Side-chain swaps in a minibinder against a Providencia DUF5050 protein

A phenylalanine on one of the target's β-strands was the most distinctive residue of this site, with aliphatic, aromatic and charged side chains of the starting binder all gathered around its ring. The target was a DUF5050 domain-containing protein from Providencia, possibly just one domain of it, and the binder was a 70-residue minibinder. All structures and binding outcomes described here came from computation, and none was measured.

Target sequence: MAIDQTGIQAGTFETFYPTNIVYSVGRKYFFLGHTPQENGYFIYNVTDTGNIDNSKTLHKGKLSFYLSNLQYVQDSVQNKSYLYGYNLNDKTIQLYVVLDNGNIENVYNFKFNAAGMSIRTTSFYVINGVLFYYYQYEKSKEWELFTVKILGTA

Starting binder sequence: MSLEDPNKKIKSVIELELPNGSVVLVIFYKDGSYSAFISKDGKHFEYINSAKGKKVRILLDDGRILEITR

Modelled complex:
Amino acid sequence: MAIDQTGIQAGTFETFYPTNIVYSVGRKYFFLGHTPQENGYFIYNVTDTGNIDNSKTLHKGKLSFYLSNLQYVQDSVQNKSYLYGYNLNDKTIQLYVVLDNGNIENVYNFKFNAAGMSIRTTSFYVINGVLFYYYQYEKSKEWELFTVKILGTA
Amino acid sequence: MSLEDPNKKIKSVIELELPNGSVVLVIFYKDGSYSAFISKDGKHFEYINSAKGKKVRILLDDGRILEITR
Repeated sequence: MAIDQTGIQAGTFETFYPTNIVYSVGRKYFFLGHTPQENGYFIYNVTDTGNIDNSKTLHKGKLSFYLSNLQYVQDSVQNKSYLYGYNLNDKTIQLYVVLDNGNIENVYNFKFNAAGMSIRTTSFYVINGVLFYYYQYEKSKEWELFTVKILGTA
Repeated sequence: MSLEDPNKKIKSVIELELPNGSVVLVIFYKDGSYSAFISKDGKHFEYINSAKGKKVRILLDDGRILEITR
């Protein structure tokens, strides 16, 4: 075995992905790159050694907005994974569920309209199917927590 | 009558857009009440209810229930 088997890799993309994230489904890892050009996203396989395999685009598409921030969130109780994306300048928040093949599917798009108030920060987390939506207002520094629960059709 | 009830001032508004274009709108007031609305086209809103309480339940087009708690 060669001593330089660290898994450190380098490569070149055809464009910049200012918003990007690594996430998993089962034992598979994925890299999602997101660009302001056409609000595009591109998903690549990430190998067991951590290499981003950009030789083949696994999935691609376009989002409704350029999301300047992404957060990967797992619900280990429900065995579900989410990507929480937002752009506070556009007052948009979008929630995606991660599919078994690593692609993403929109669940809901949140628009917040805190009349006359700017949101300084936001976060998202999931506990047993309950979606927690946190934000803090710029001037007042007050924070609010909303919960969103999705119940099946049983 | 009160024209300037500070407890009826809006505290926050949640606007959720579903992938099919439906919109759920919930207005939370500083007095702890809410008003909830739904639109199938994002333009015409149907009133659901107003109440004091912490849970708003909304039946989605696919049969799931969206439950919002503040």

That phenylalanine was target F146, contacted by binder I14, F28 and R70. The binder's first strand made backbone hydrogen bonds from E15 and E17 to target K111 and N109, while its sixth strand did the same from I65, E67 and T69 to target L151, K149 and T147. Binder K11 and R70 each formed a salt bridge with target E144. Every trial was built on the best design so far, the incumbent, and compared with it.

Trial 1 made the swap I14K, which was predicted to be severely damaging. The isoleucine, in the binder's first strand, had rested against target F146, and with lysine there the model found no reliable placement for the binder. The likely problem was a charge introduced where a nonpolar side chain had covered an aromatic ring.

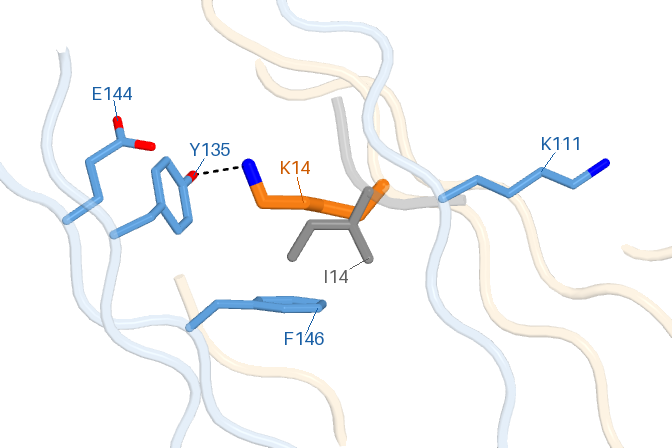
Binder swap I14K, with the old side chain in gray, the new one in orange, and target K111, Y135, E144 and F146 in blue. In every panel, a dashed line is a polar contact in that particular model; the description keeps to bonds found in a majority of the models.

Trial 2 combined K11V and S12V, and the result was more likely to bind, by the model. Position 11 exchanged its salt bridge to target E144 for a backbone hydrogen bond with target A115. At position 12, serine had only grazed target F146, whereas valine sat against target F112. Binder F28 lost its contact with F146. Valine favors β-structure, so the pair may have extended the strand pairing while adding nonpolar contact, though neither swap could be credited alone. Both were carried forward.

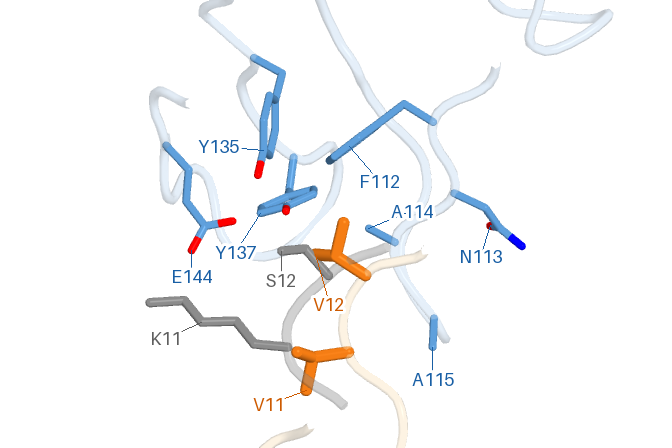
Binder swaps K11V and S12V, with target F112, N113, A114, A115 and E144.

In trial 3, L66F left the design less likely to bind, by the model. The leucine, in the sixth strand, had lightly brushed target V148, K149 and I150. Phenylalanine pressed against V148 and I150, and binder F28 regained target F146. These added contacts did not explain the setback, and leucine stayed.

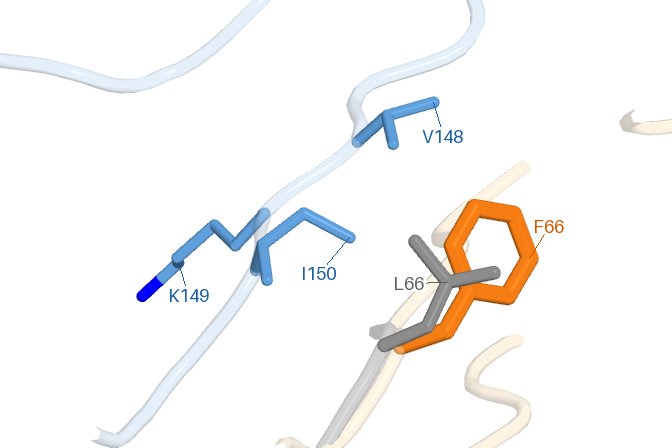
Binder swap L66F beside target V148, K149 and I150.

Trial 4 tried L66N at the same position and was predicted to be highly damaging. Asparagine remained in faint contact with target V148 and K149 but no longer reached I150. Little direct contact was lost, so the cost may have come from placing a polar residue with poor strand propensity in a paired strand beside nonpolar neighbors.

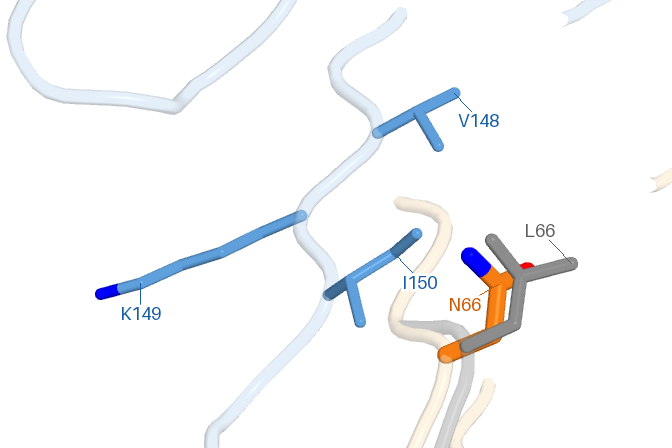
Binder swap L66N, shown with target V148, K149 and I150.

Trial 5, V12L, was predicted to be damaging. Binder V12 had lain against target F112, while leucine contacted target A114 instead. Both side chains are hydrophobic, which suggested that shape mattered here, with the shorter, β-branched valine better suited to the strand and to the F112 ring.

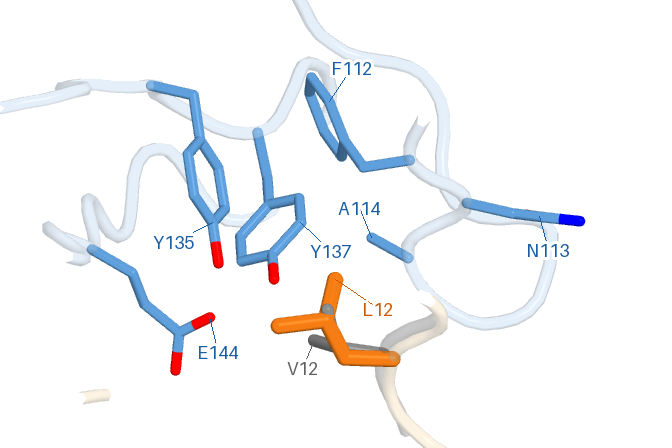
Binder swap V12L near target F112, N113 and A114.

Trial 6 paired I65V with I68F in the sixth strand, giving a design that the model rated less likely to bind. Position 65 kept its backbone hydrogen bond with target L151 and added packing against it. Position 68 went from skimming target T147 and V148 to firmer contact with V148. The contacts offered no clear reason for the decline, and the effects of the two swaps could not be separated. Neither was kept.

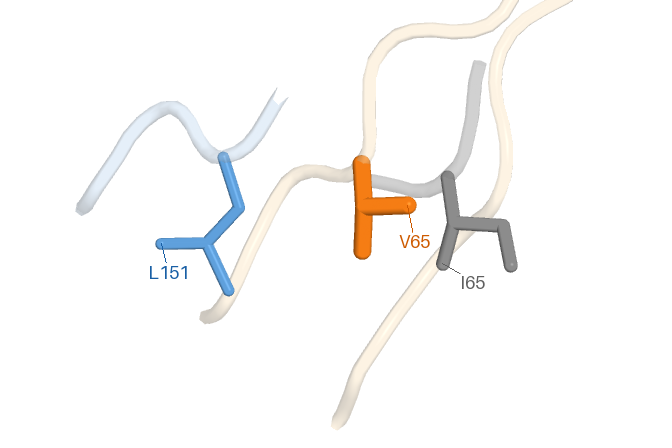
Binder swap I65V next to target L151.

Trial 7 introduced E17Y, which was predicted to be advantageous. This first-strand position retained its backbone hydrogen bond with target N109, and the tyrosine now also lay against that residue. A flat ring can cover a neighbor across a strand pair, even a polar one, and tyrosine suits β-strands better than glutamate does. Either property could have helped. Y17 joined V11 and V12 in the incumbent.

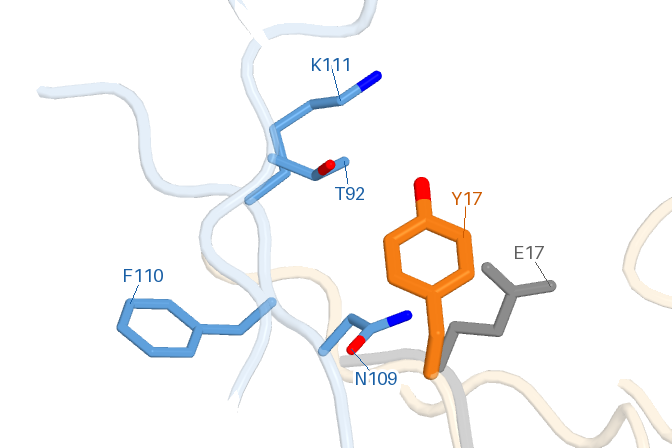
Binder swap E17Y, with target T92, N109, F110 and K111.

With V12Q and L16S together, trial 8 was far less likely to bind, by the model. In the incumbent, binder V12 had contacted target F112, and binder L16 had contacted target Y108 and V148. The variant could not be positioned with any confidence. Making both side chains polar probably stripped too much of the first strand's hydrophobic face, although each swap's share was unknown.

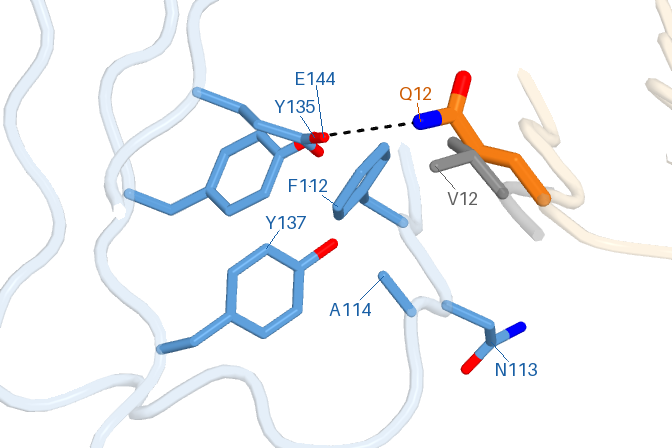
Binder swap V12Q near target F112, N113 and A114.

Trial 9 made the swap L66W, predicted to be severely damaging. Where leucine had made only glancing contact, tryptophan packed against target Y108, V148 and I150. Meanwhile, binder L16 lost target V148 and binder R64 lost target G152, so the large ring may have crowded its neighbors. Taken with the phenylalanine and asparagine results, this suggested that position 66 needed a nonpolar side chain of moderate size.

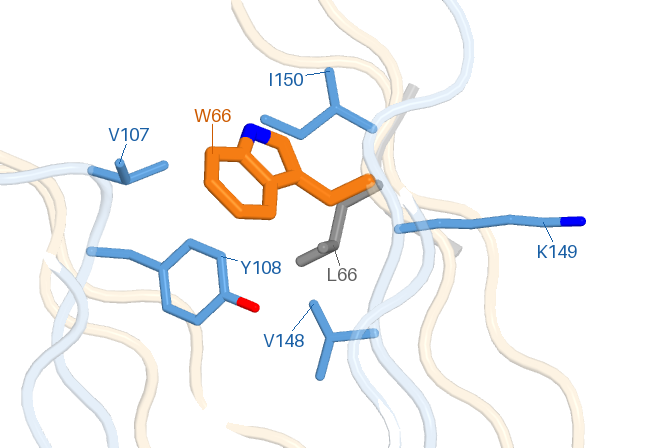
Binder swap L66W among target V107, Y108, V148, K149 and I150.

In trial 10, N20D was predicted to be tolerated, leaving the outlook about the same. Neither asparagine nor aspartate at this binder loop position made a lasting contact with the target, which probably explained why the added charge mattered so little. The incumbent kept N20.

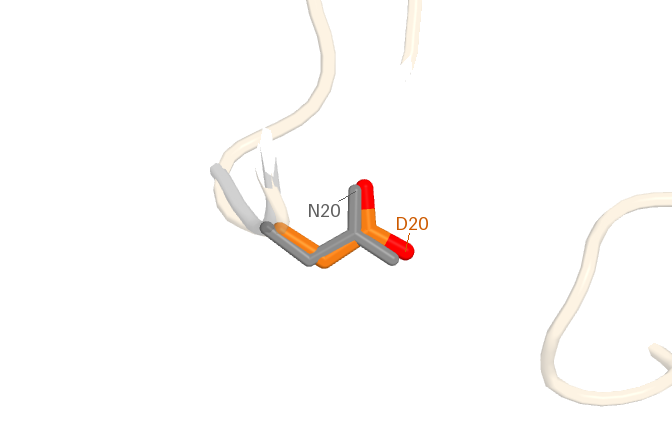
Binder swap N20D, with no target residue near enough to be drawn.

Trial 11, P19F, made the design much less likely to bind, by the model. The proline, in the loop after the first strand, had nestled against target N106 and V107, which phenylalanine hardly reached. Binder V12, L18 and E67 gained contacts with target F146, Y108 and K149 respectively, but binder L16 lost target V148 and binder R64 lost target G152. Proline's compact, rigid ring may have held the loop in a shape that fitted this end of the site.

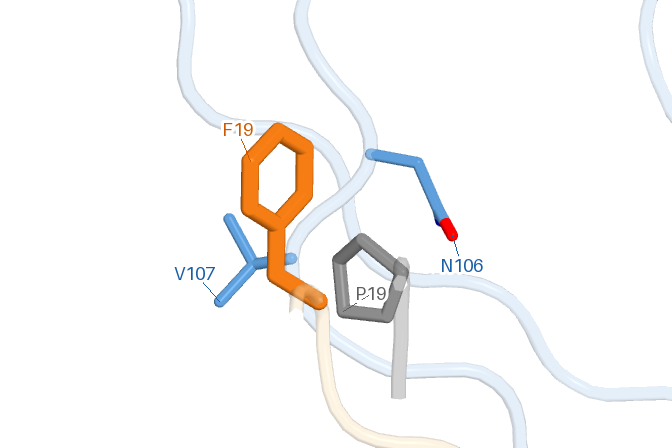
Binder swap P19F beside target N106 and V107.

Trial 12 placed R57F in the binder's fifth strand and was predicted to be damaging. Arginine had just brushed target L151, while phenylalanine had no consistent target contact, and binder I65 gained packing against L151. These small changes did not account for the outcome. R57 was retained.

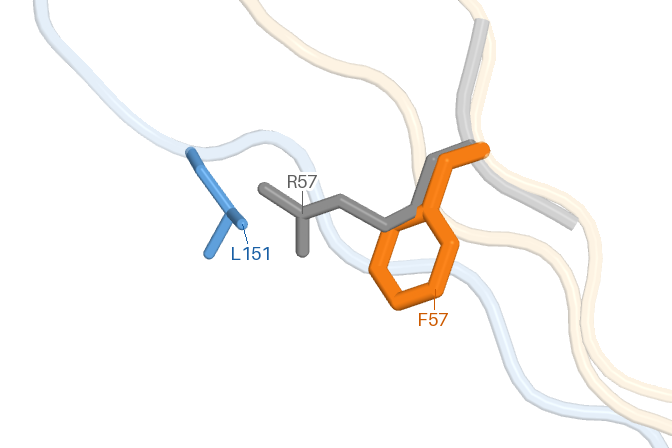
Binder swap R57F, shown with target L151.

Trial 13 combined V12N and R70H, and by the model the variant was less likely to bind. The binder shifted on the target. Position 12 left target F112 and hydrogen bonded to target Y108 and the backbone of G152, while position 70, at the binder's C-terminus, gave up its salt bridge with target E144 and leaned on Y108. Losing a hydrophobic contact and a charge pair together may have loosened the original arrangement, but neither swap was tested alone.

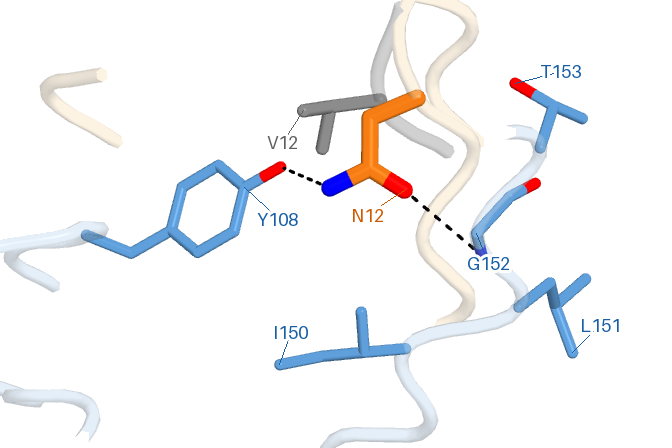
Binder swap V12N, with the old binder laid onto the new pose, near target Y108, I150, L151, G152 and T153.

Trial 14 brought in I68D and R70L, a pair predicted to be highly damaging. Binder I68 had lain at the fringe of target T147 and V148, and binder R70 had paired with target E144. Afterward, no trustworthy binding arrangement emerged. Leucine cannot form that salt bridge, and aspartate is both a poor strand former and an awkward neighbor for nonpolar residues, so either or both could have been responsible.

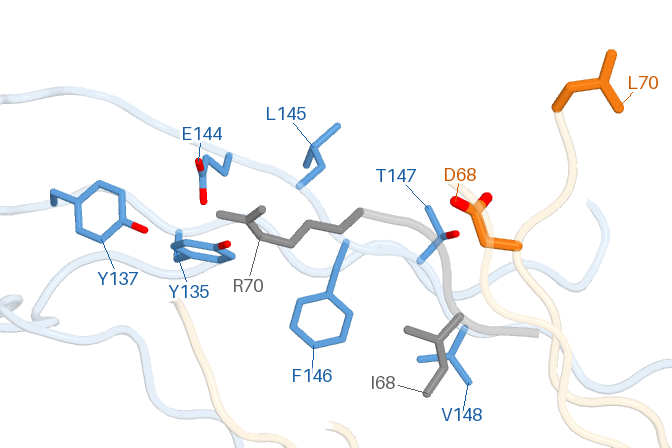
Binder swaps I68D and R70L, with the variant laid onto the earlier design's pose, beside target E144, L145, F146, T147 and V148.

Trial 15 made the swap I14F, and the design became more likely to bind, by the model. Isoleucine had contacted target F146, whereas phenylalanine spanned target F110, F146 and V148. Binder F28 returned to F146 and binder T69 gained hydrogen bonds to target T147, although binder L16 lost V148. The ring appeared to fill a hydrophobic patch across both target strands, a reading that also fitted the poor result with lysine here. F14 was carried forward.

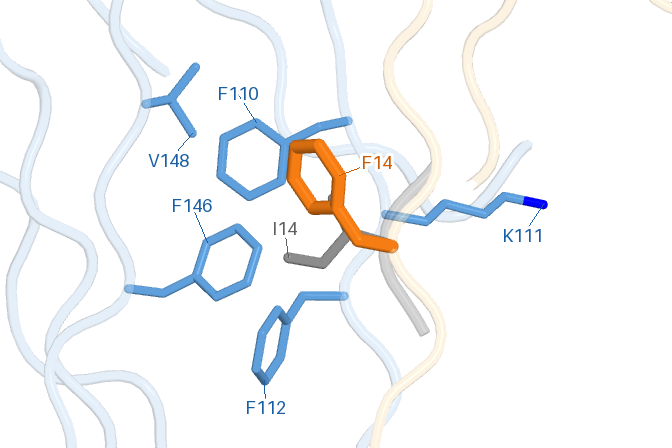
Binder swap I14F among target F110, K111, F112, F146 and V148.

Trial 16, Y17S, was predicted to be severely damaging. Serine preserved the backbone hydrogen bond with target N109 but lost the tyrosine's packing against target N109 and K111. Binder T69 also lost a hydrogen bond to target T147. Glutamate, tyrosine and serine had all made the same backbone bond, so tyrosine's advantage probably came from its side chain. Y17 stayed.

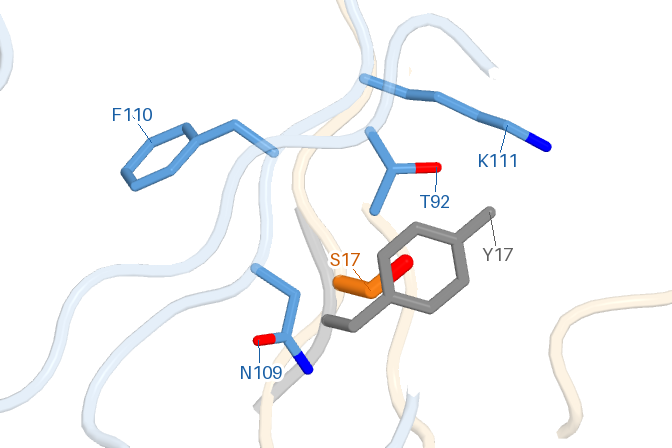
Binder swap Y17S, with target T92, N109, F110 and K111.

The best design overall was the one from trial 15, carrying K11V, S12V, I14F and E17Y. By the model, it was far more likely to bind than the starting design, and its interface was predicted with confidence.

Final binder sequence: MSLEDPNKKIVVVFELYLPNGSVVLVIFYKDGSYSAFISKDGKHFEYINSAKGKKVRILLDDGRILEITR

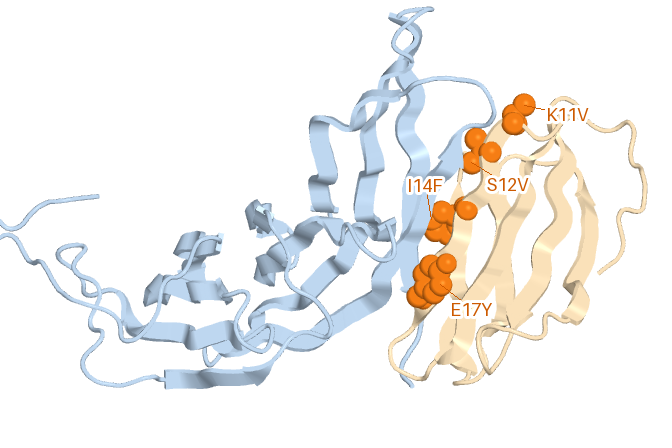
The whole final complex, with the target in pale blue, the binder in pale orange, and the side chains that differ from the start as orange spheres.

The predictions favored a binder that paired its backbone with both target strands. Binder positions 11, 13, 15 and 17 bonded to target A115, N113, K111 and N109, and positions 65, 67 and 69 bonded to target L151, K149 and T147. On that frame, the preferred side chains were phenylalanine at 14 against target F110, F146 and V148, tyrosine at 17 across target N109 and K111, and valines at 11 and 12, the latter against target F112. Proline at 19 and a medium-sized leucine at 66 beat the replacements tried. Binder L16 against target Y108, I68 against target F146 and R70 paired with target E144 also looked worth keeping, though they were changed only in double swaps.

The predictions disfavored charged or polar residues along the hydrophobic contact face, a small side chain at 17, a longer one at 12, and aromatic rings at 19, 57 or 66. Extra contact alone was a poor guide: the rings favored at 14 and 17 added packing, but so did those disfavored at 66.